# Substitutions in a nanobody against a KTSC domain-containing protein

The target was a KTSC domain-containing protein from Bacteroidota.

Target sequence: MPSNVIKKFSYNTEQMILTIMFVSGKVYDYFQVPFSIFEGFRSSFSKGGFLNRNIKGKFTCKQRVVI

Starting nanobody, numbered sequentially along the chain: QVQLVESGGGLVQAGGSLRLSCAASGFTFPYLEDGWYRQAPGKQRELVAAINSGGITYYGDSVKGRFTISRGNAKNTVYLQMNSLSVEDTAVYYCAREVLVHATRRYEEYEEYWGQGTQVTVSS

Structure prediction before any mutation:
């Protein structure tokens, strides 16, 4: 069941990591995301659309695991 | 207590109009944008319209020319004027607000707040 409703996101400029938390509680880290891509994501009105077009499949992604 | 509350939904005949309101209260962070989203049964939530803190607006293709988003001056209120409604506009409508909760030269953190939704039903 896909959920594209974002609850929170953050960007670390030194590590170039974009972190996205969805309302489902799932959290993803996208690595080596240039600031220009993050700036496009932040300013996009359709963040789910931007993510699908410009970030998914283009940058390494890991879902955080709750242990 | 941070809260977004939608109102103005209801039943309307096709071709009719509705005005939705979203009242924002309890926010202590600067906001960046407000938006209206909708979700019909069995579908994903989609962006309908948005307005940023600078007043720039954005509309989904299916609502351009029919819907208008606006913000009240002295109130933390965002409106969606919906004209020329059709059955395909039937959905739960949610308002959302994006705030910047933390920013340094090295780190930015944003949070999205969501209302509980208001039902809009368009009858033929």
């Amino acid at each position: 069941m896909p959920s594209n409703v974002i609850k929170k996101f953050s960007y670390n400029t030194e590590q170039m990591i974009l972190t996205i938390m969805f309302v489902s509680g799932k959290v993803y880290d996208y690595f080596q995301v240039p600031f220009s891509i993050f700036e496009g994501f932040r300013s996009s009105f359709s963040k789910g659309g931007f993510l699908n077009r410009n970030i998914k499949g283009k940058f390494t992604c890991k879902q955080r695991v709750v242990i | 207590q941070v809260q977004l509350v939608e109102s103005g939904g209801g039943l309307v005949q096709a071709g009719g109009s509705l005005r939705l309101s979203c009242a924002a209260s309890g926010f202590t962070f600067p906001y960046l944008e407000d938006g209206w989203y909708r979700q019909a049964p069995g579908k994903q939530r989609e962006l309908v319209a948005a307005i940023n803190s600078g007043g720039i607006t954005y509309y989904g293709d299916s609502v351009k020319g029919r819907f208008t988003i606006s913000r009240g001056n002295a109130k933390n209120t965002v409106y969606l004027q919906m004209n020329s409604l059709s059955v395909e506009d039937t959905a739960v409508y949610y308002c959302a607000r994006e705030v910047l909760v933390h920013a340094t030269r090295r780190y930015e953190e944003y949070e999205e707040y969501w209302g509980q939704g208001t039902q809009v039903t368009v009858s033929s």

No binding was measured for this work; every structure and outcome was computed.

## The CDR3 strand pairing and CDR2

With Y58L+R106Q engineered in, the nanobody was predicted to be a looser partner than the starting design, which served as the reference. In CDR2, Leu58 lay against target Phe45 as tyrosine had. In CDR3, Gln106 kept the hydrogen bonds to target Thr13 but lost arginine's salt bridge to target Glu14. The missing charge pair was a plausible cause, although neither substitution was tested alone.

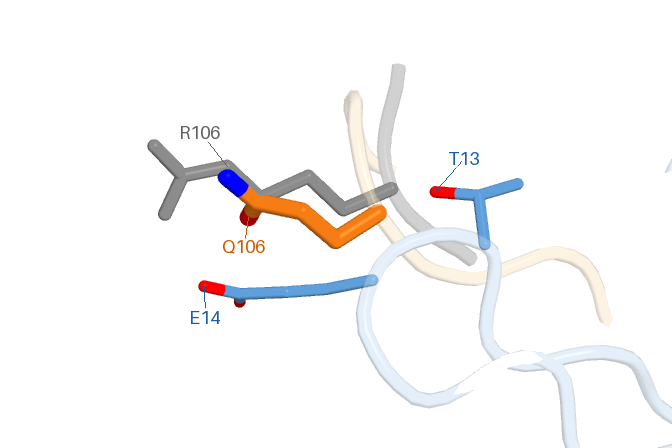
R106Q beside target Thr13 and Glu14, with the old side chain in gray, the new one in orange and target residues in blue. The close-ups each come from a single predicted structure, whose polar contacts are dashed; the text goes by what most predictions agree on, which may be fewer bonds.

Y110M in CDR3 produced looser predicted binding than the reference. Like tyrosine, methionine formed a backbone hydrogen bond with target Phe9 and touched target Phe9, Phe38 and Arg42. Binder Glu112 lost contact with target Ile6, but the contacts otherwise offered little explanation.

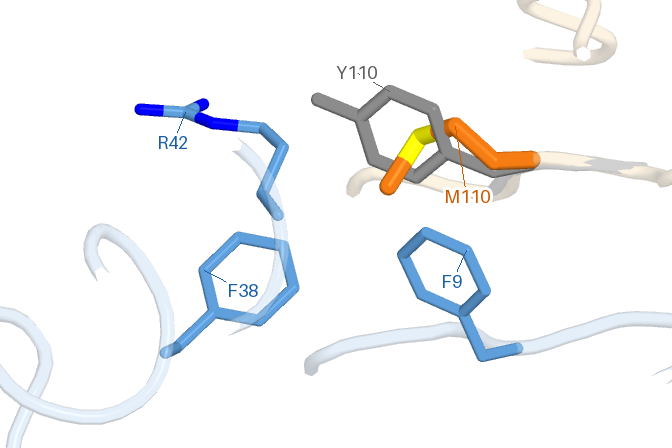
Y110M among target Phe9, Phe38 and Arg42.

E108P in CDR3 likely disfavored complex formation, and by a large margin. The Glu108 backbone had hydrogen-bonded to that of target Tyr11, a strand residue, whereas the mutant could not be placed reliably. Proline lacks an amide hydrogen and restricts the backbone, so it probably disrupted the pairing of CDR3 with this strand.

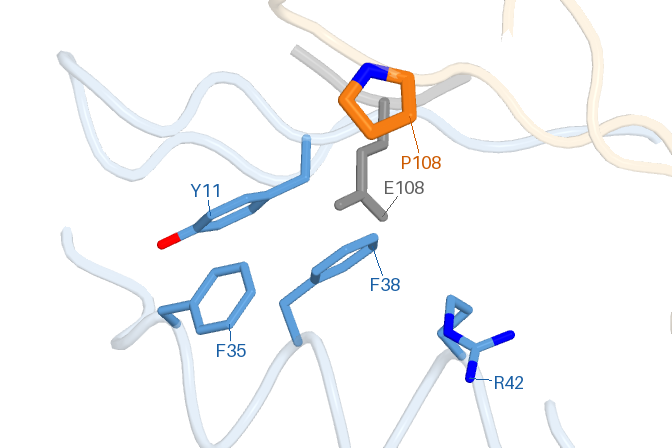
E108P with target Tyr11, Phe35, Phe38 and Arg42.

Following E109F+Y110E, the binder was expected to hold the target far less tightly than the reference did. Glu109 had formed a salt bridge with target Lys8, and Tyr110 had rested against target Phe9, Phe38 and Arg42. The mutant's binding mode was uncertain. Exchanging the acidic and aromatic positions may have mismatched both faces of the strand, but the two effects could not be separated.

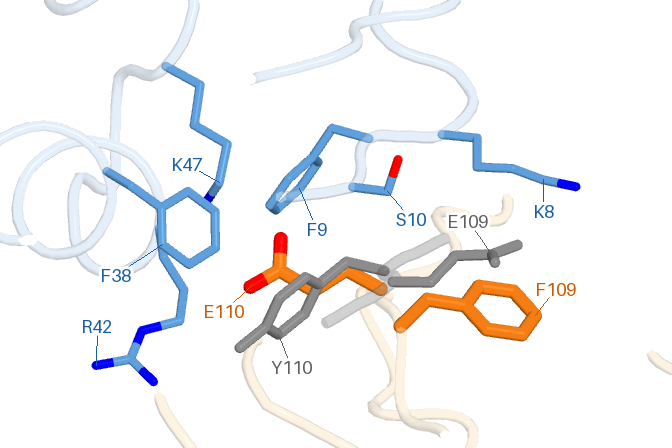
E109F+Y110E laid onto the earlier design's pose, with target Lys8, Phe9, Ser10, Phe38, Arg42 and Lys47.

The Y58V mutant engaged the target about as strongly as the reference in the model. Valine preserved the CDR2 contact with target Phe45, suggesting that a ring was not required at position 58. New salt bridges from binder Glu111 and Glu112 to target Lys8 and Lys47, respectively, brought no net gain, and the substitution was not retained.

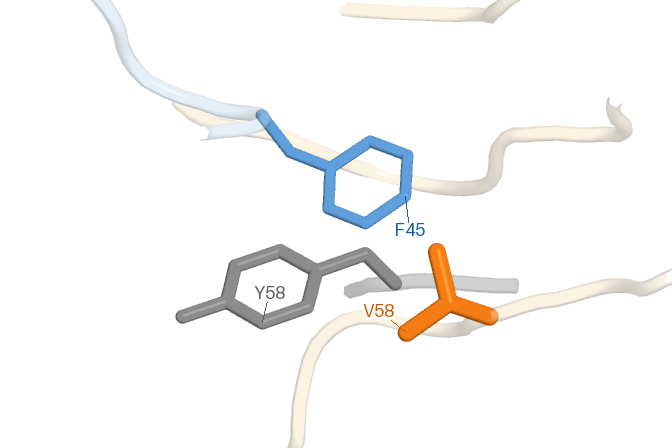
Y58V next to target Phe45.

Carrying E109Y, the binder was impaired in predicted binding relative to the reference. The substitution removed a glutamate that had touched target Ser10 and paired with target Lys8. No dependable structure emerged, so a poor fit of the large ring at this polar site remained an inference.

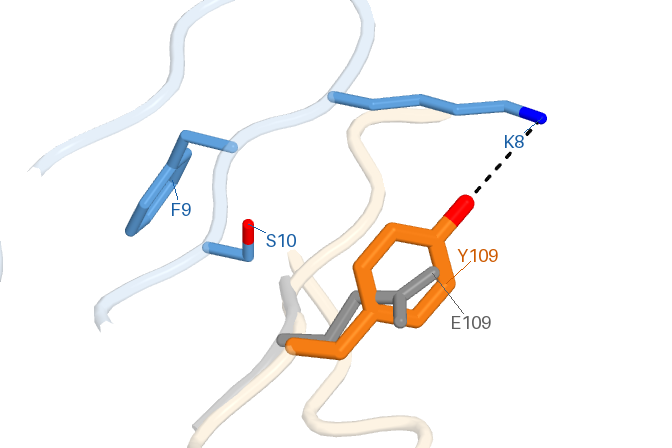
E109Y alongside target Lys8, Phe9 and Ser10.

Introducing R105M+Y107H into CDR3 made the nanobody a looser partner in the calculations. Arg105 had only grazed target Thr13, while Tyr107 had lain against target Ser10 and hydrogen-bonded to it. The tyrosine thus seemed to have more to lose, but the mutant's placement was unresolved and neither substitution was isolated. The starting design remained the reference.

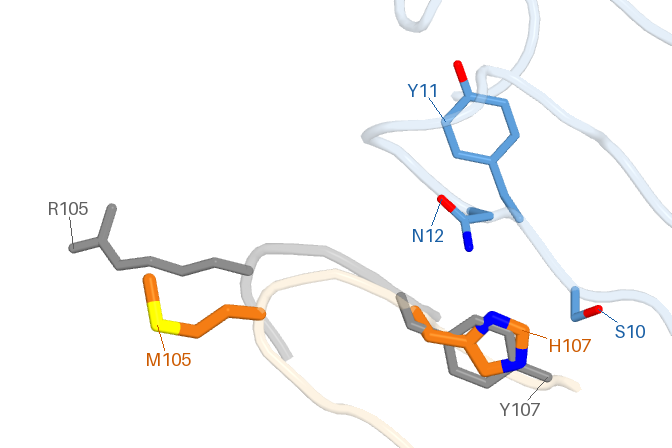
R105M+Y107H near target Ser10, Tyr11 and Asn12.

## The surface around target Phe9, Arg42 and Lys47

Y110R, compared with the reference, produced tighter predicted binding. Arginine kept the backbone pairing with target Phe9 and the contacts with target Phe9 and Arg42, gave up target Phe38, and added a hydrogen bond to the Arg42 backbone. That bond may have helped outweigh the nearby positive charges of target Arg42 and Lys47. This mutant became the reference.

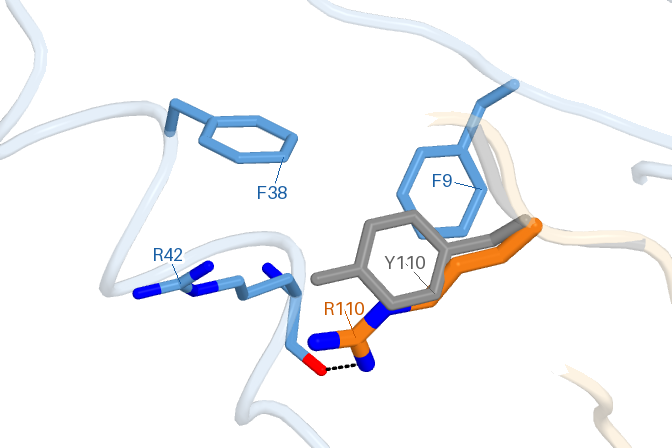
Y110R among target Phe9, Phe38 and Arg42.

E98Y in CDR3 likely disfavored complex formation and was not carried forward. Tyrosine replaced the salt bridge to target Lys47 with packing against target Phe9 and Lys47. The ring may have been too bulky, or the negative charge may have been useful while binder Arg110 lay close to that lysine.

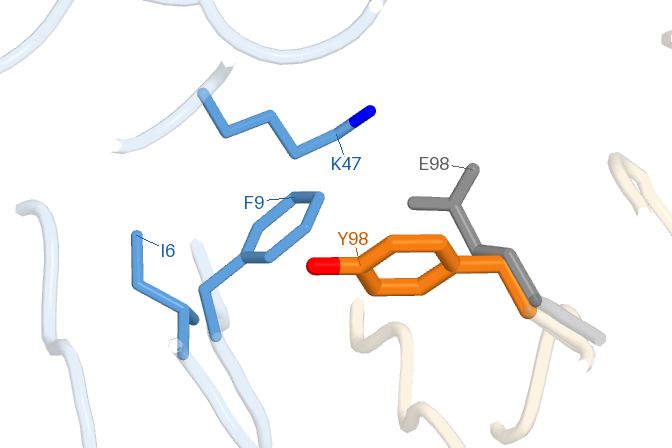
E98Y with target Ile6, Phe9 and Lys47.

Following Y58W+R110Y, the nanobody was predicted to bind about as tightly as the reference, which stayed unchanged. Trp58 maintained the contact with target Phe45. Tyr110 hydrogen-bonded to target Arg42 without the close like charges, and binder Glu98 regained contact with target Phe9. Since arginine had previously outperformed tyrosine, Trp58 may have offset the reversal, but it was not tested alone.

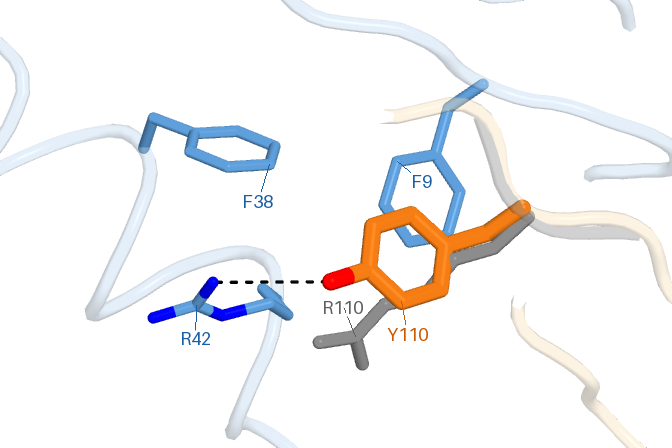
R110Y beside target Phe9, Phe38 and Arg42.

The E112W mutant was computed to engage the target more strongly than the reference did. Glu112 in CDR3 had been held only by backbone hydrogen bonds with target Lys7. Tryptophan kept these and spread across target Ile6, Lys7, Phe9 and Lys47, probably burying nonpolar surface that included the lysines' carbon chains. Binder Asn52 and Ile56 also came into contact with target Phe45. The new reference carried Y110R+E112W.

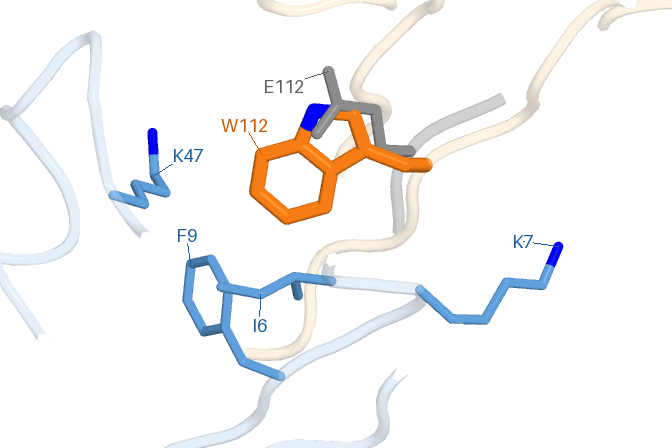
E112W with target Ile6, Lys7, Phe9 and Lys47.

Carrying E98L+R110Y, the binder was improved in predicted binding over the reference. Leu98 traded the salt bridge to target Lys47 for contact with target Phe9, and binder Glu33 took over the pairing with that lysine. Tyr110 stayed against target Phe9 and Arg42, shedding both arginine's extra hydrogen bond and its positive charge. A more hydrophobic cover over Phe9 could explain the gain, though neither substitution could be credited alone. Both joined Trp112 in the reference.

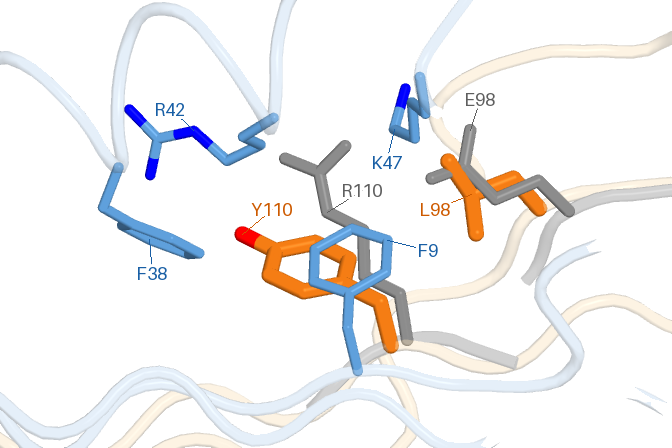
E98L+R110Y among target Phe9, Phe38, Arg42 and Lys47.

## Contacts with target Phe45, Lys8 and Arg42

With I56L engineered into CDR2, the nanobody was predicted to be an essentially unchanged partner. Leucine met target Phe45 as isoleucine had, consistent with a site that accepted either aliphatic shape. The reference kept Ile56.

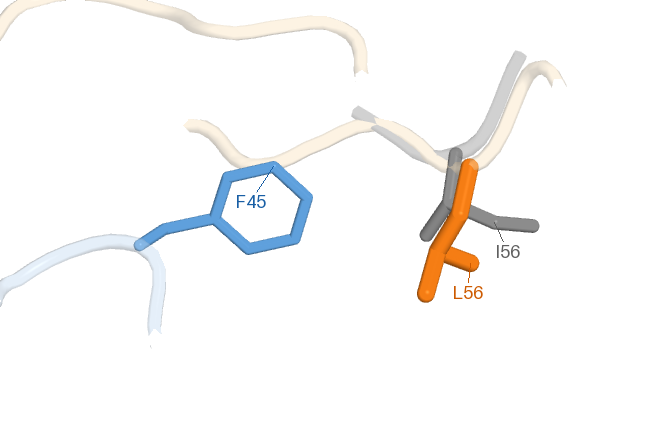
I56L next to target Phe45.

E109H produced modelled binding about equivalent to that of the reference and was not adopted. Histidine lost the salt bridge to target Lys8 but touched target Lys8 and Ser10 and hydrogen-bonded to the backbone of target Phe9. A negative charge therefore appeared dispensable in this background, perhaps because another polar interaction replaced it.

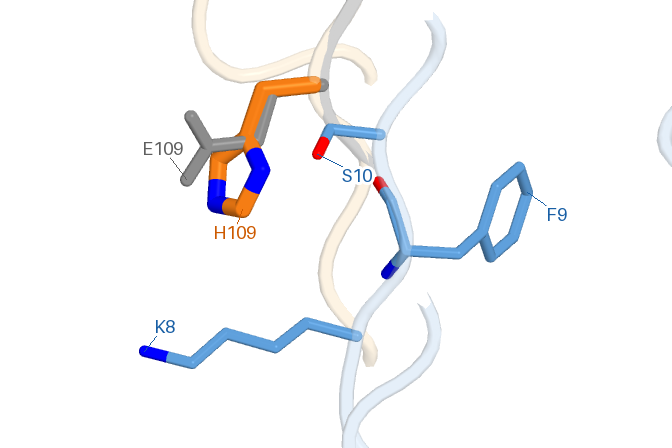
E109H alongside target Lys8, Phe9 and Ser10.

L32S in CDR1 likely left complex formation about unaffected. Leucine had leaned on target Arg42, whereas serine made no persistent contact with the target. The lost contact was either minor or balanced by a new one between binder Glu108 and target Phe38. The reference kept Leu32.

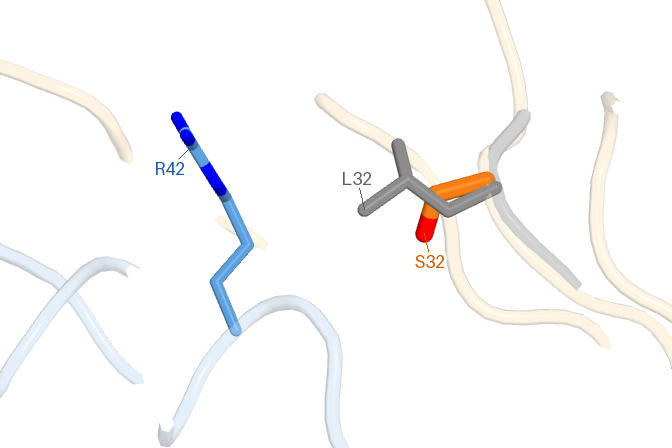
L32S near target Arg42.

Following N52W in CDR2, the nanobody was expected to bind less tightly than the reference, and the substitution was dropped. Asparagine had touched target Phe45, and tryptophan reached target Ser43 as well. These contacts did not explain the decline, although the larger side chain may have been hard to accommodate beside the target loop.

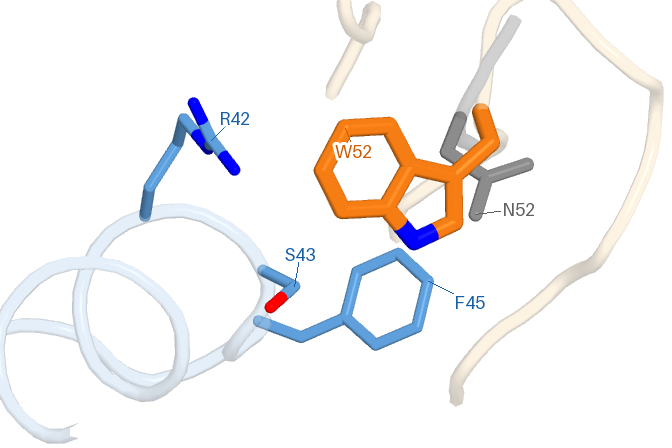
N52W beside target Arg42, Ser43 and Phe45.

## The complex as a whole

The best design overall differed from the start by E98L+E112W, with position 110 back at tyrosine. Its predicted binding was far better than that of the start, and its interface was modelled with confidence.

Final sequence: QVQLVESGGGLVQAGGSLRLSCAASGFTFPYLEDGWYRQAPGKQRELVAAINSGGITYYGDSVKGRFTISRGNAKNTVYLQMNSLSVEDTAVYYCARLVLVHATRRYEEYEWYWGQGTQVTVSS

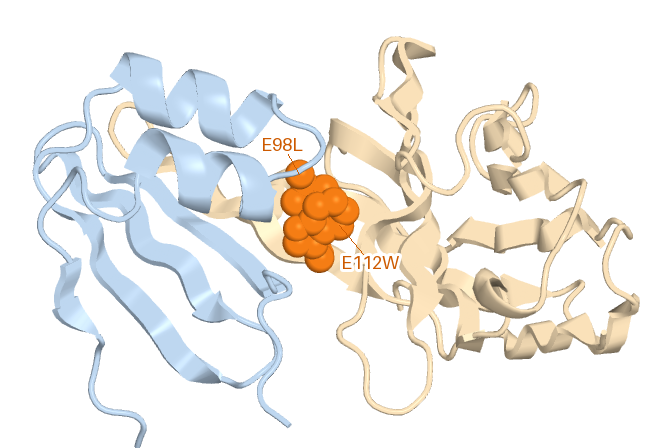
The whole final complex, with the target in pale blue, the binder in pale orange and side chains that differ from the start as orange spheres.

The predictions favored a binder whose CDR3 backbone, at positions 106, 108, 110 and 112, paired with target Thr13, Tyr11, Phe9 and Lys7. On that frame they favored tryptophan at 112 and, as a pair, leucine at 98 with tyrosine at 110 over target Phe9. Arginine also suited position 110 when glutamate occupied 98. Binder position 109 accepted glutamate or histidine, and the best design retained Arg106 and Tyr107 near target Glu14 and Ser10, with binder Glu33 countering target Lys47.

A second patch surrounded target Phe45 with binder Glu33, Leu47, Ala50, Asn52, Ile56 and Tyr58, and tolerated other hydrophobic side chains at 56 and 58. The predictions weighed most heavily against proline at 108 and the combination E109F+Y110E. They also disfavored methionine at 110, tyrosine at 98 or 109, and tryptophan at 52, so a larger side chain was no general route to tighter predicted binding.